# Fitting a nanobody to 4-oxalocrotonate tautomerase

The target is 4-oxalocrotonate tautomerase from Alteromonadales, possibly one domain of the full protein.

Target sequence: MPIQVIMSEGLVSKRSAQVLHQQLGQIFLDNHEISDNRFMLPNIVGEVVFVDRELTFSGLAVSPLVIVELRVPAFTFATEVQKKRFISEATELVLSHTHGKLSKESIWVNAVYTVDGMWGIAGQAYTNAQLQQAIVNAE

The site is mostly helical and polar, with glutamines and charged residues surrounding a few hydrophobic side chains. The binder is a 113-residue nanobody, numbered sequentially rather than by an antibody scheme.

Starting nanobody: DVQLQASGGGSVQAGGSLRLSCVASQNVFSNGLVGWYRQVPGSQRERVALIIGTHIRYAGSVEGRFTISRDNAKNSIYLQMNNLKPEDSAVYYCRALLLNDYWGQGTQVTVSS

A model of the two together, with the target as the first chain:
Amino acid sequence: MPIQVIMSEGLVSKRSAQVLHQQLGQIFLDNHEISDNRFMLPNIVGEVVFVDRELTFSGLAVSPLVIVELRVPAFTFATEVQKKRFISEATELVLSHTHGKLSKESIWVNAVYTVDGMWGIAGQAYTNAQLQQAIVNAE
Amino acid sequence: DVQLQASGGGSVQAGGSLRLSCVASQNVFSNGLVGWYRQVPGSQRERVALIIGTHIRYAGSVEGRFTISRDNAKNSIYLQMNNLKPEDSAVYYCRALLLNDYWGQGTQVTVSS
């Protein structure tokens, strides 16, 4: 499950970015009550991308920006509570690492559903149903 | 290296209160994701109370009865536990997730009926 964080360079140190990415993965697992799941834990993957601060934009102007994007199975974020909670918590994590260099308005959190049957993990294709079964079996 | 020291456990009758403390040897509670977990022997650890940035999240079974707080000046987090029930009996662990997964040694809470 890829978690990508795109941010303007200079908002956080590399160390803080590593911590932020780990914590975003943890709150996702907690939100879905799978924090100790042996299948999902090793499948929390992704990266942090630093963009030159003159090349991030808001309101048609150069501006500091953070975008958090998750590619997730269609059975995740199934309730409005899960969605609102993750967006709020992810935003607060970004704020806590940026130490006042960034306002909430510059933080975007999006989830994108992957096409069913197109979960390729270690050369094996999974459907959403097969992923759910793998998660259940690894509890 | 970072060490977390949990304390404040003990024995109490149902309806009683306890206050747990966790002191870190370094500033590990000011960033991100920190909190309290509990474990009964033979079971998985469960989340009790988490601080996520400035947000606080409780397990449904303790909401309204437990309060987590943080004192960054003392490198400490606390868990105020009110209206304790026998099912709250467990070893309570503090945690800070900062690339390394830091856990306290645990403090026993025993609630008798």

All structures and binding changes here are computed, not measured. Each variant is built on the best design so far, called the reference, and compared with it. Edits always name binder residues.

## The CDR2 and CDR3 contacts

Problem: In CDR2, R57 lies against the target's R85, another positive charge. What does R57T do?

Solution: The edit is predicted to be beneficial and enters the reference. T57 packs against the target's E89 and hydrogen-bonds to it, while several contacts elsewhere shift. Trading charge repulsion for a hydrogen bond probably helps.

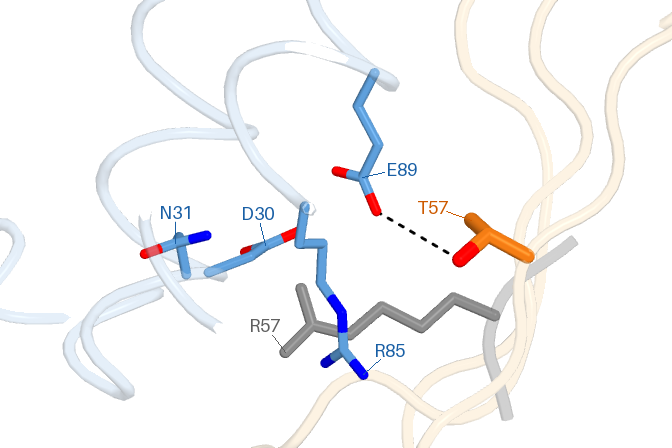
R57T near the target's R85 and E89, with the old side chain gray, the new one orange and target residues blue. Dashes in these pictures mark polar contacts in a single prediction; the text follows the consensus of the predictions, so the two can differ.

Problem: In CDR3, L99 hydrogen-bonds through its backbone to the target's Q22. How does L99M fare?

Solution: It is predicted to be neutral, so leucine stays. M99 keeps that bond and rests on the target's R15, Q18 and V19. One flexible hydrophobic side chain apparently substitutes for another.

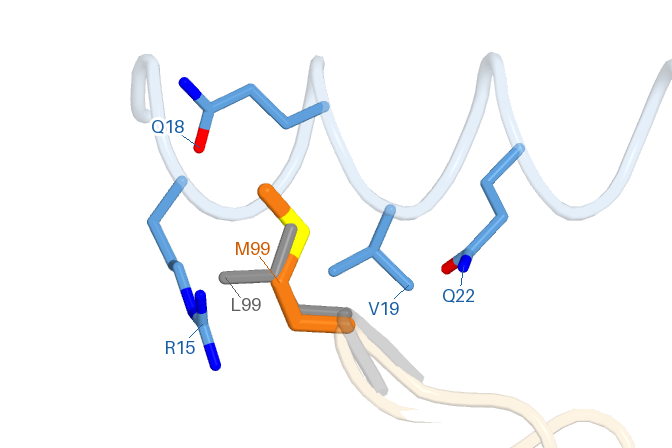
L99M beside the target's R15, Q18, V19 and Q22.

Problem: R95 in CDR3 packs against the target's Q26 and hydrogen-bonds to it. What follows from R95N?

Solution: The variant comes out far behind in the prediction, with no reliable binding arrangement. Asparagine can form hydrogen bonds too, but may be too short to reach Q26.

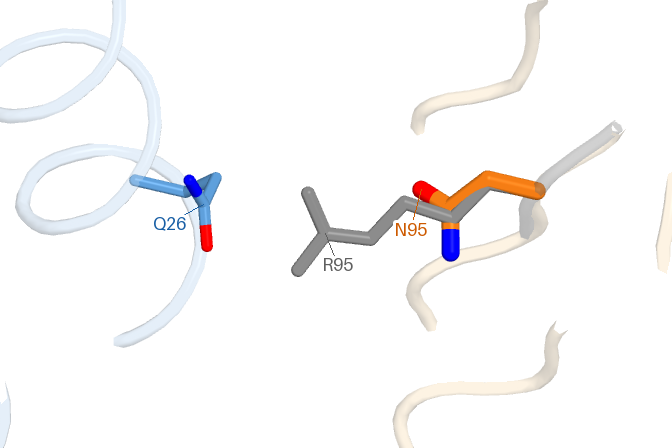
R95N overlaid on the reference pose, with the target's Q26.

Problem: I52 in CDR2 sits against the target's E89, E92 and L93. What is the effect of I52V?

Solution: It is predicted to diminish binding sharply, and the nanobody's placement becomes uncertain. Valine is just one carbon smaller, which suggests that the fit against L93 and the glutamate stems needs isoleucine's full length.

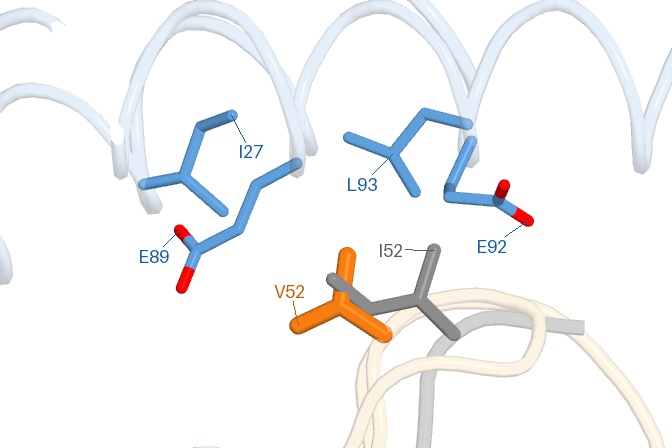
I52V among the target's I27, E89, E92 and L93.

Problem: Back at the binder's contact with the target's Q26, how does R95Y compare?

Solution: It is far inferior by the score and yields no trustworthy complex. Tyrosine offers length and a hydroxyl, but its rigid, neutral ring probably cannot mimic arginine's flexible chain and charged tip.

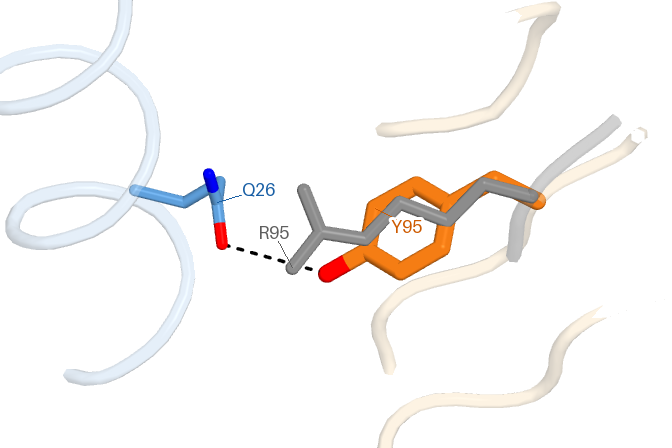
R95Y next to the target's Q26.

Problem: The binder's L98 grazes the target's V19, Q22 and Q23, while L99 makes its backbone bond to Q22. What happens with L98H/L99Q?

Solution: The pair is predicted to be strongly deleterious, leaving the docking unresolved. Two polar replacements may deprive V19 of hydrophobic cover, though neither edit can be blamed individually.

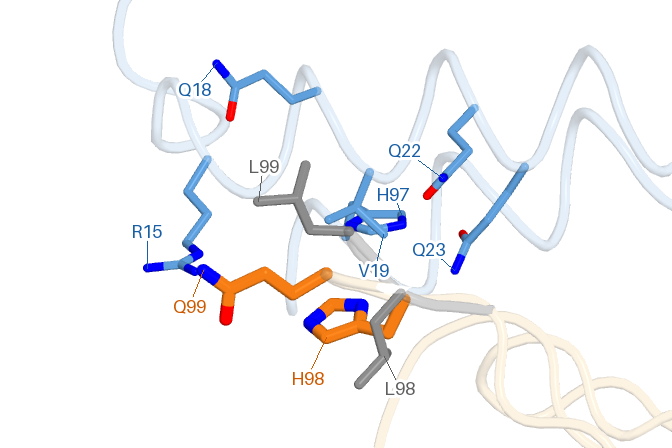
L98H/L99Q overlaid on the reference pose, near the target's V19, Q22 and Q23.

## CDR1 and the neighbouring loops

Problem: L33 in CDR1 leans on the target's Q23 and Q26. What does L33V bring?

Solution: Predicted binding falls steeply, and no dependable pose emerges. The shorter valine likely leaves a gap against the two glutamines.

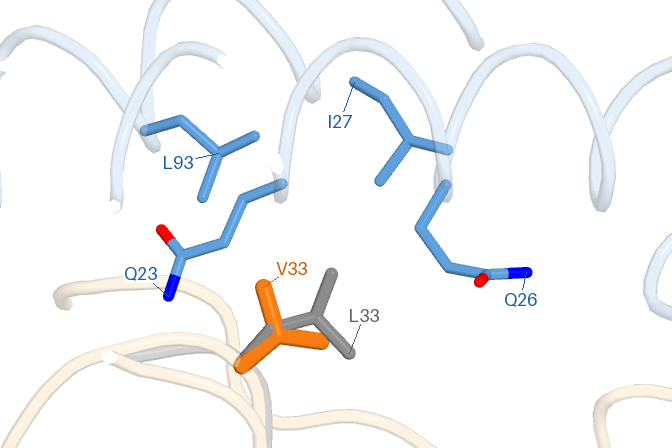
L33V overlaid on the reference pose, with the target's Q23, Q26, I27 and L93.

Problem: The binder's T57 hydrogen-bonds to the target's E89, and R95 to Q26. How does T57N/R95Y perform?

Solution: It comes out far behind in the prediction, without a settled interface. R95Y does this by itself, so the variant says little about T57N.

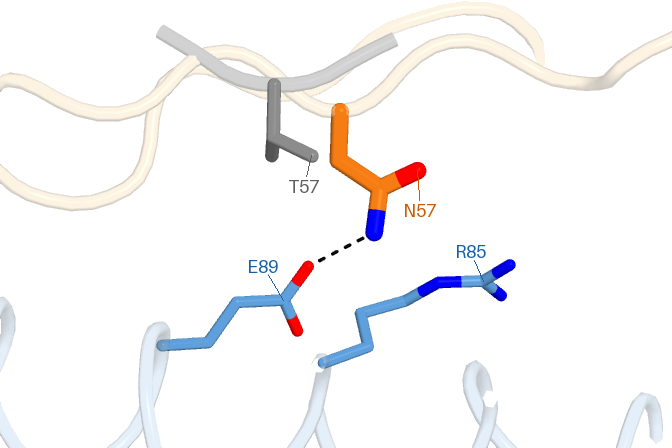
The T57N edit beside the target's R85 and E89.

Problem: Returning to the binder's L33, against the target's Q23 and Q26, what does L33Y do?

Solution: It is predicted to boost binding and joins R57T in the reference. Y33 keeps both glutamine contacts, extends to the target's I27 and hydrogen-bonds to D30. The ring probably fills spare room while its hydroxyl finds an acidic partner. Nearby, the binder's Y37 loses D30 as R47 gains a bond to that residue's backbone.

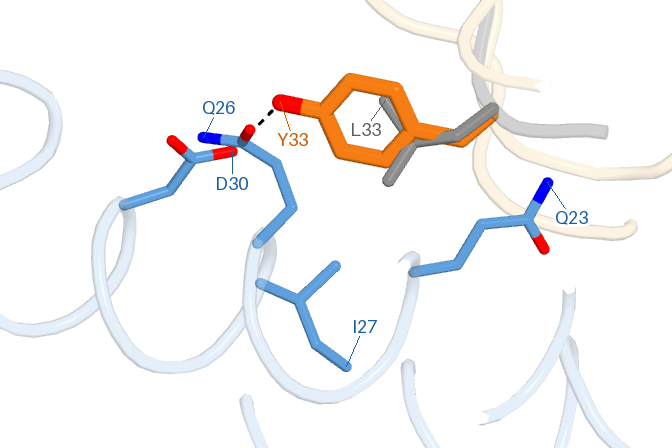
L33Y with the target's Q23, Q26, I27 and D30.

Problem: G32 in CDR1 makes only glancing contact with the target's Q23, L93 and S96. What comes of G32T?

Solution: The score is essentially unchanged, and glycine stays. T32 hydrogen-bonds to Q23 and packs on S96. Other contacts come and go, including the loss of binder I52's packing on target I27, so gains and losses may cancel.

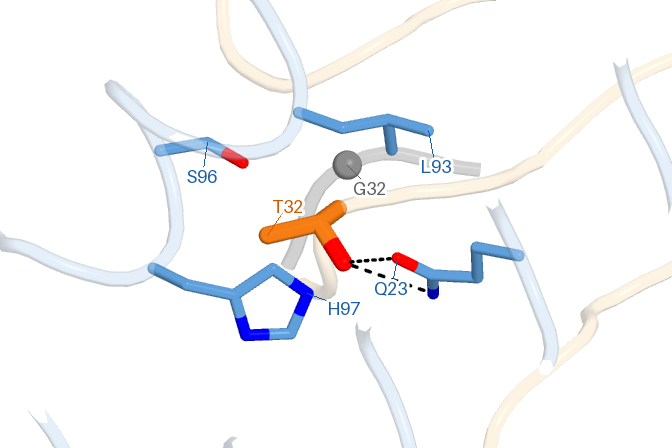
G32T near the target's Q23, L93 and S96.

## CDR2 and the target's acidic helix

Problem: The binder's I52 now rests on the target's I27, E89 and L93, while T57 only brushes E89. What is the result of I52R/T57S?

Solution: The combination is far inferior by the score, with no credible placement. Despite the glutamate nearby, arginine may be a poor match for I27 and L93, but the two edits cannot be separated.

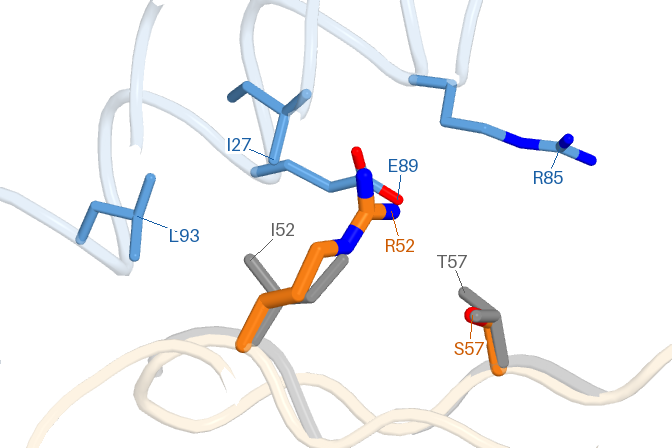
I52R/T57S overlaid on the reference pose, with the target's I27, R85, E89 and L93.

Problem: With I52 on that same patch and R95 bonded to the target's Q26, how does I52N/R95N fare?

Solution: It is predicted to be highly deleterious, and the binding geometry is uncertain. R95N alone was already very costly, so any extra penalty from a polar residue at 52 is unknown.

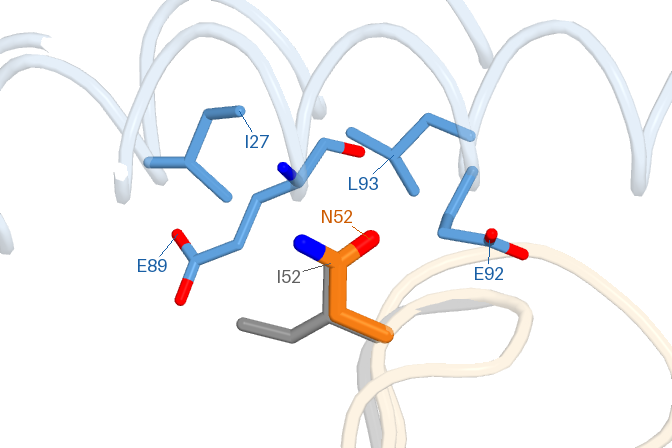
The I52N edit overlaid on the reference pose, near the target's I27, E89, E92 and L93.

## The two flanks of the interface

Problem: The binder's L99 currently packs on the target's Q18 and V19 and keeps its backbone bond to Q22. What does L99F change?

Solution: The edit is predicted to diminish binding and is set aside. F99 lies against R15 and Q18 but loses V19 and the Q22 bond. The rigid ring seems to sit less well in this setting.

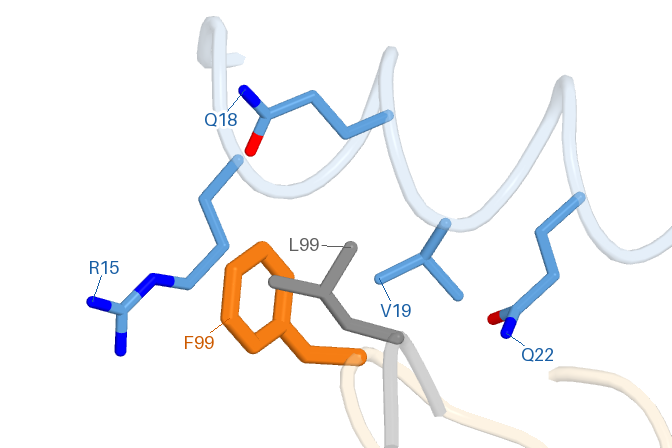
L99F beside the target's R15, Q18, V19 and Q22.

Problem: In CDR2, L50 lightly contacts the target's D30, and T54 hydrogen-bonds to E92. What about L50W/T54S?

Solution: This variant comes out far behind in the prediction. Yet W50 packs on the target's R85 and hydrogen-bonds to E89, and S54 retains the E92 bond. The binder's R47 ends up near the like-charged R85, but the contacts do not clearly explain so large a drop.

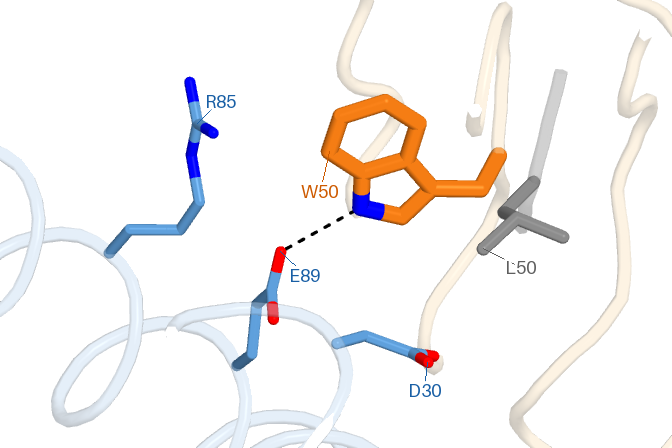
The L50W edit with the target's D30, R85 and E89.

Problem: V34 in CDR1 has no consistent target contact, while L99 touches the target's Q18, V19 and Q22. How does V34A/L99F do?

Solution: The pair is superior by the score and becomes the reference. F99 now covers R15, Q18 and V19. In the framework, Y37 regains the target's D30 and R45 forms a salt bridge with D36, though a few other contacts lapse. Since L99F alone falls behind, V34A makes the difference in this pairing. A34 has no consistent target contact either, so it may act by letting the loops settle differently.

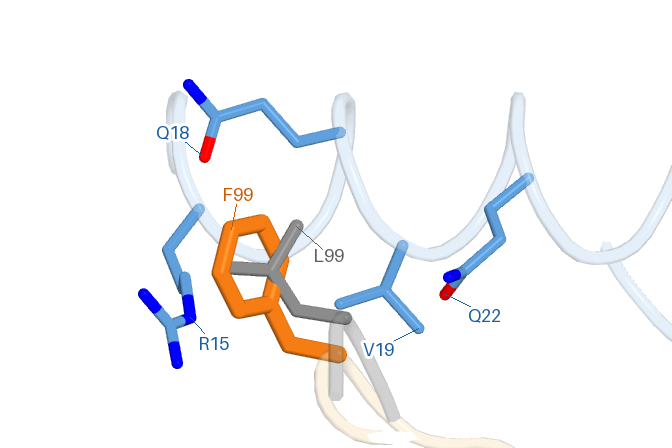
The L99F edit of V34A/L99F, with the target's R15, Q18, V19 and Q22.

Problem: With the binder's F99 spread across the target's R15, Q18 and V19, what does F99R do?

Solution: It is predicted to be strongly deleterious, with no convincing pose, so phenylalanine stays. Arginine would bring a positive charge toward R15 and remove hydrophobic cover from V19, either of which could explain the loss.

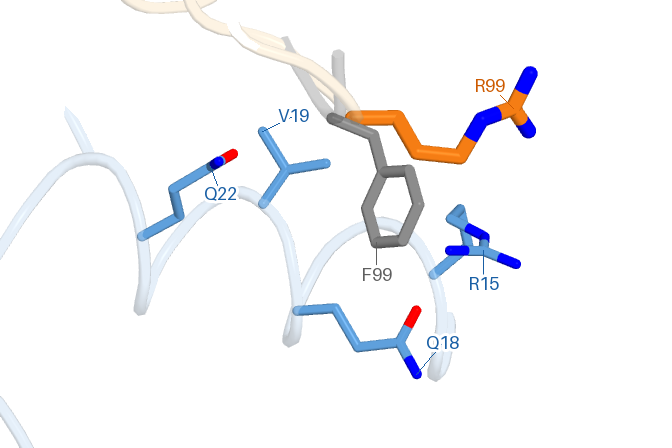
F99R near the target's R15, Q18, V19 and Q22.

## What this target wants

The best design is L33Y/V34A/R57T/L99F. It is far superior to the start by the score, and its interface is predicted with confidence.

Final nanobody: DVQLQASGGGSVQAGGSLRLSCVASQNVFSNGYAGWYRQVPGSQRERVALIIGTHITYAGSVEGRFTISRDNAKNSIYLQMNNLKPEDSAVYYCRALLFNDYWGQGTQVTVSS

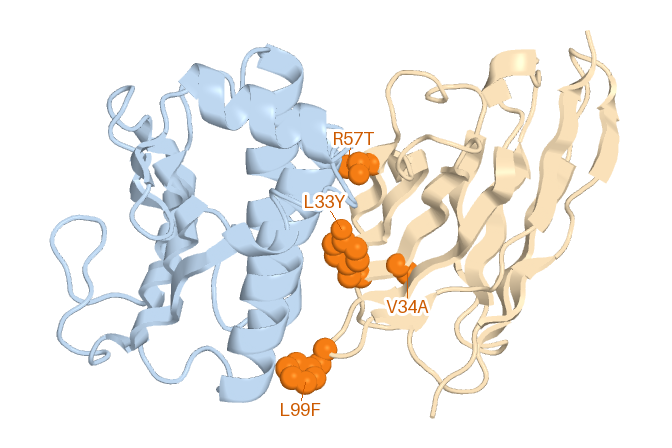
The final complex, with the target pale blue, the binder pale orange and side chains that differ from the start as orange spheres.

Along the target's glutamine-rich helix, the predictions favor tyrosine at binder position 33 to span Q23 to D30, and arginine at 95 to meet Q26. The binder's L97 packs alongside, unchanged throughout. Position 99 appears to need a hydrophobic side chain over V19: leucine and methionine score alike, and phenylalanine comes out ahead only when paired with A34.

On the other helix, the predictions favor isoleucine at binder position 52 against the target's L93, and a small, neutral threonine at 57 beside E89. The binder's H55 bonds to the target's S88, while framework residues Y37, R45 and R47 engage the acidic D30 and D36, although none of these four binder positions is varied.

The predictions argue against shortening binder residues 33 or 52, replacing R95 with asparagine or tyrosine, and placing arginine at 57 or 99, where it faces the target's own arginines.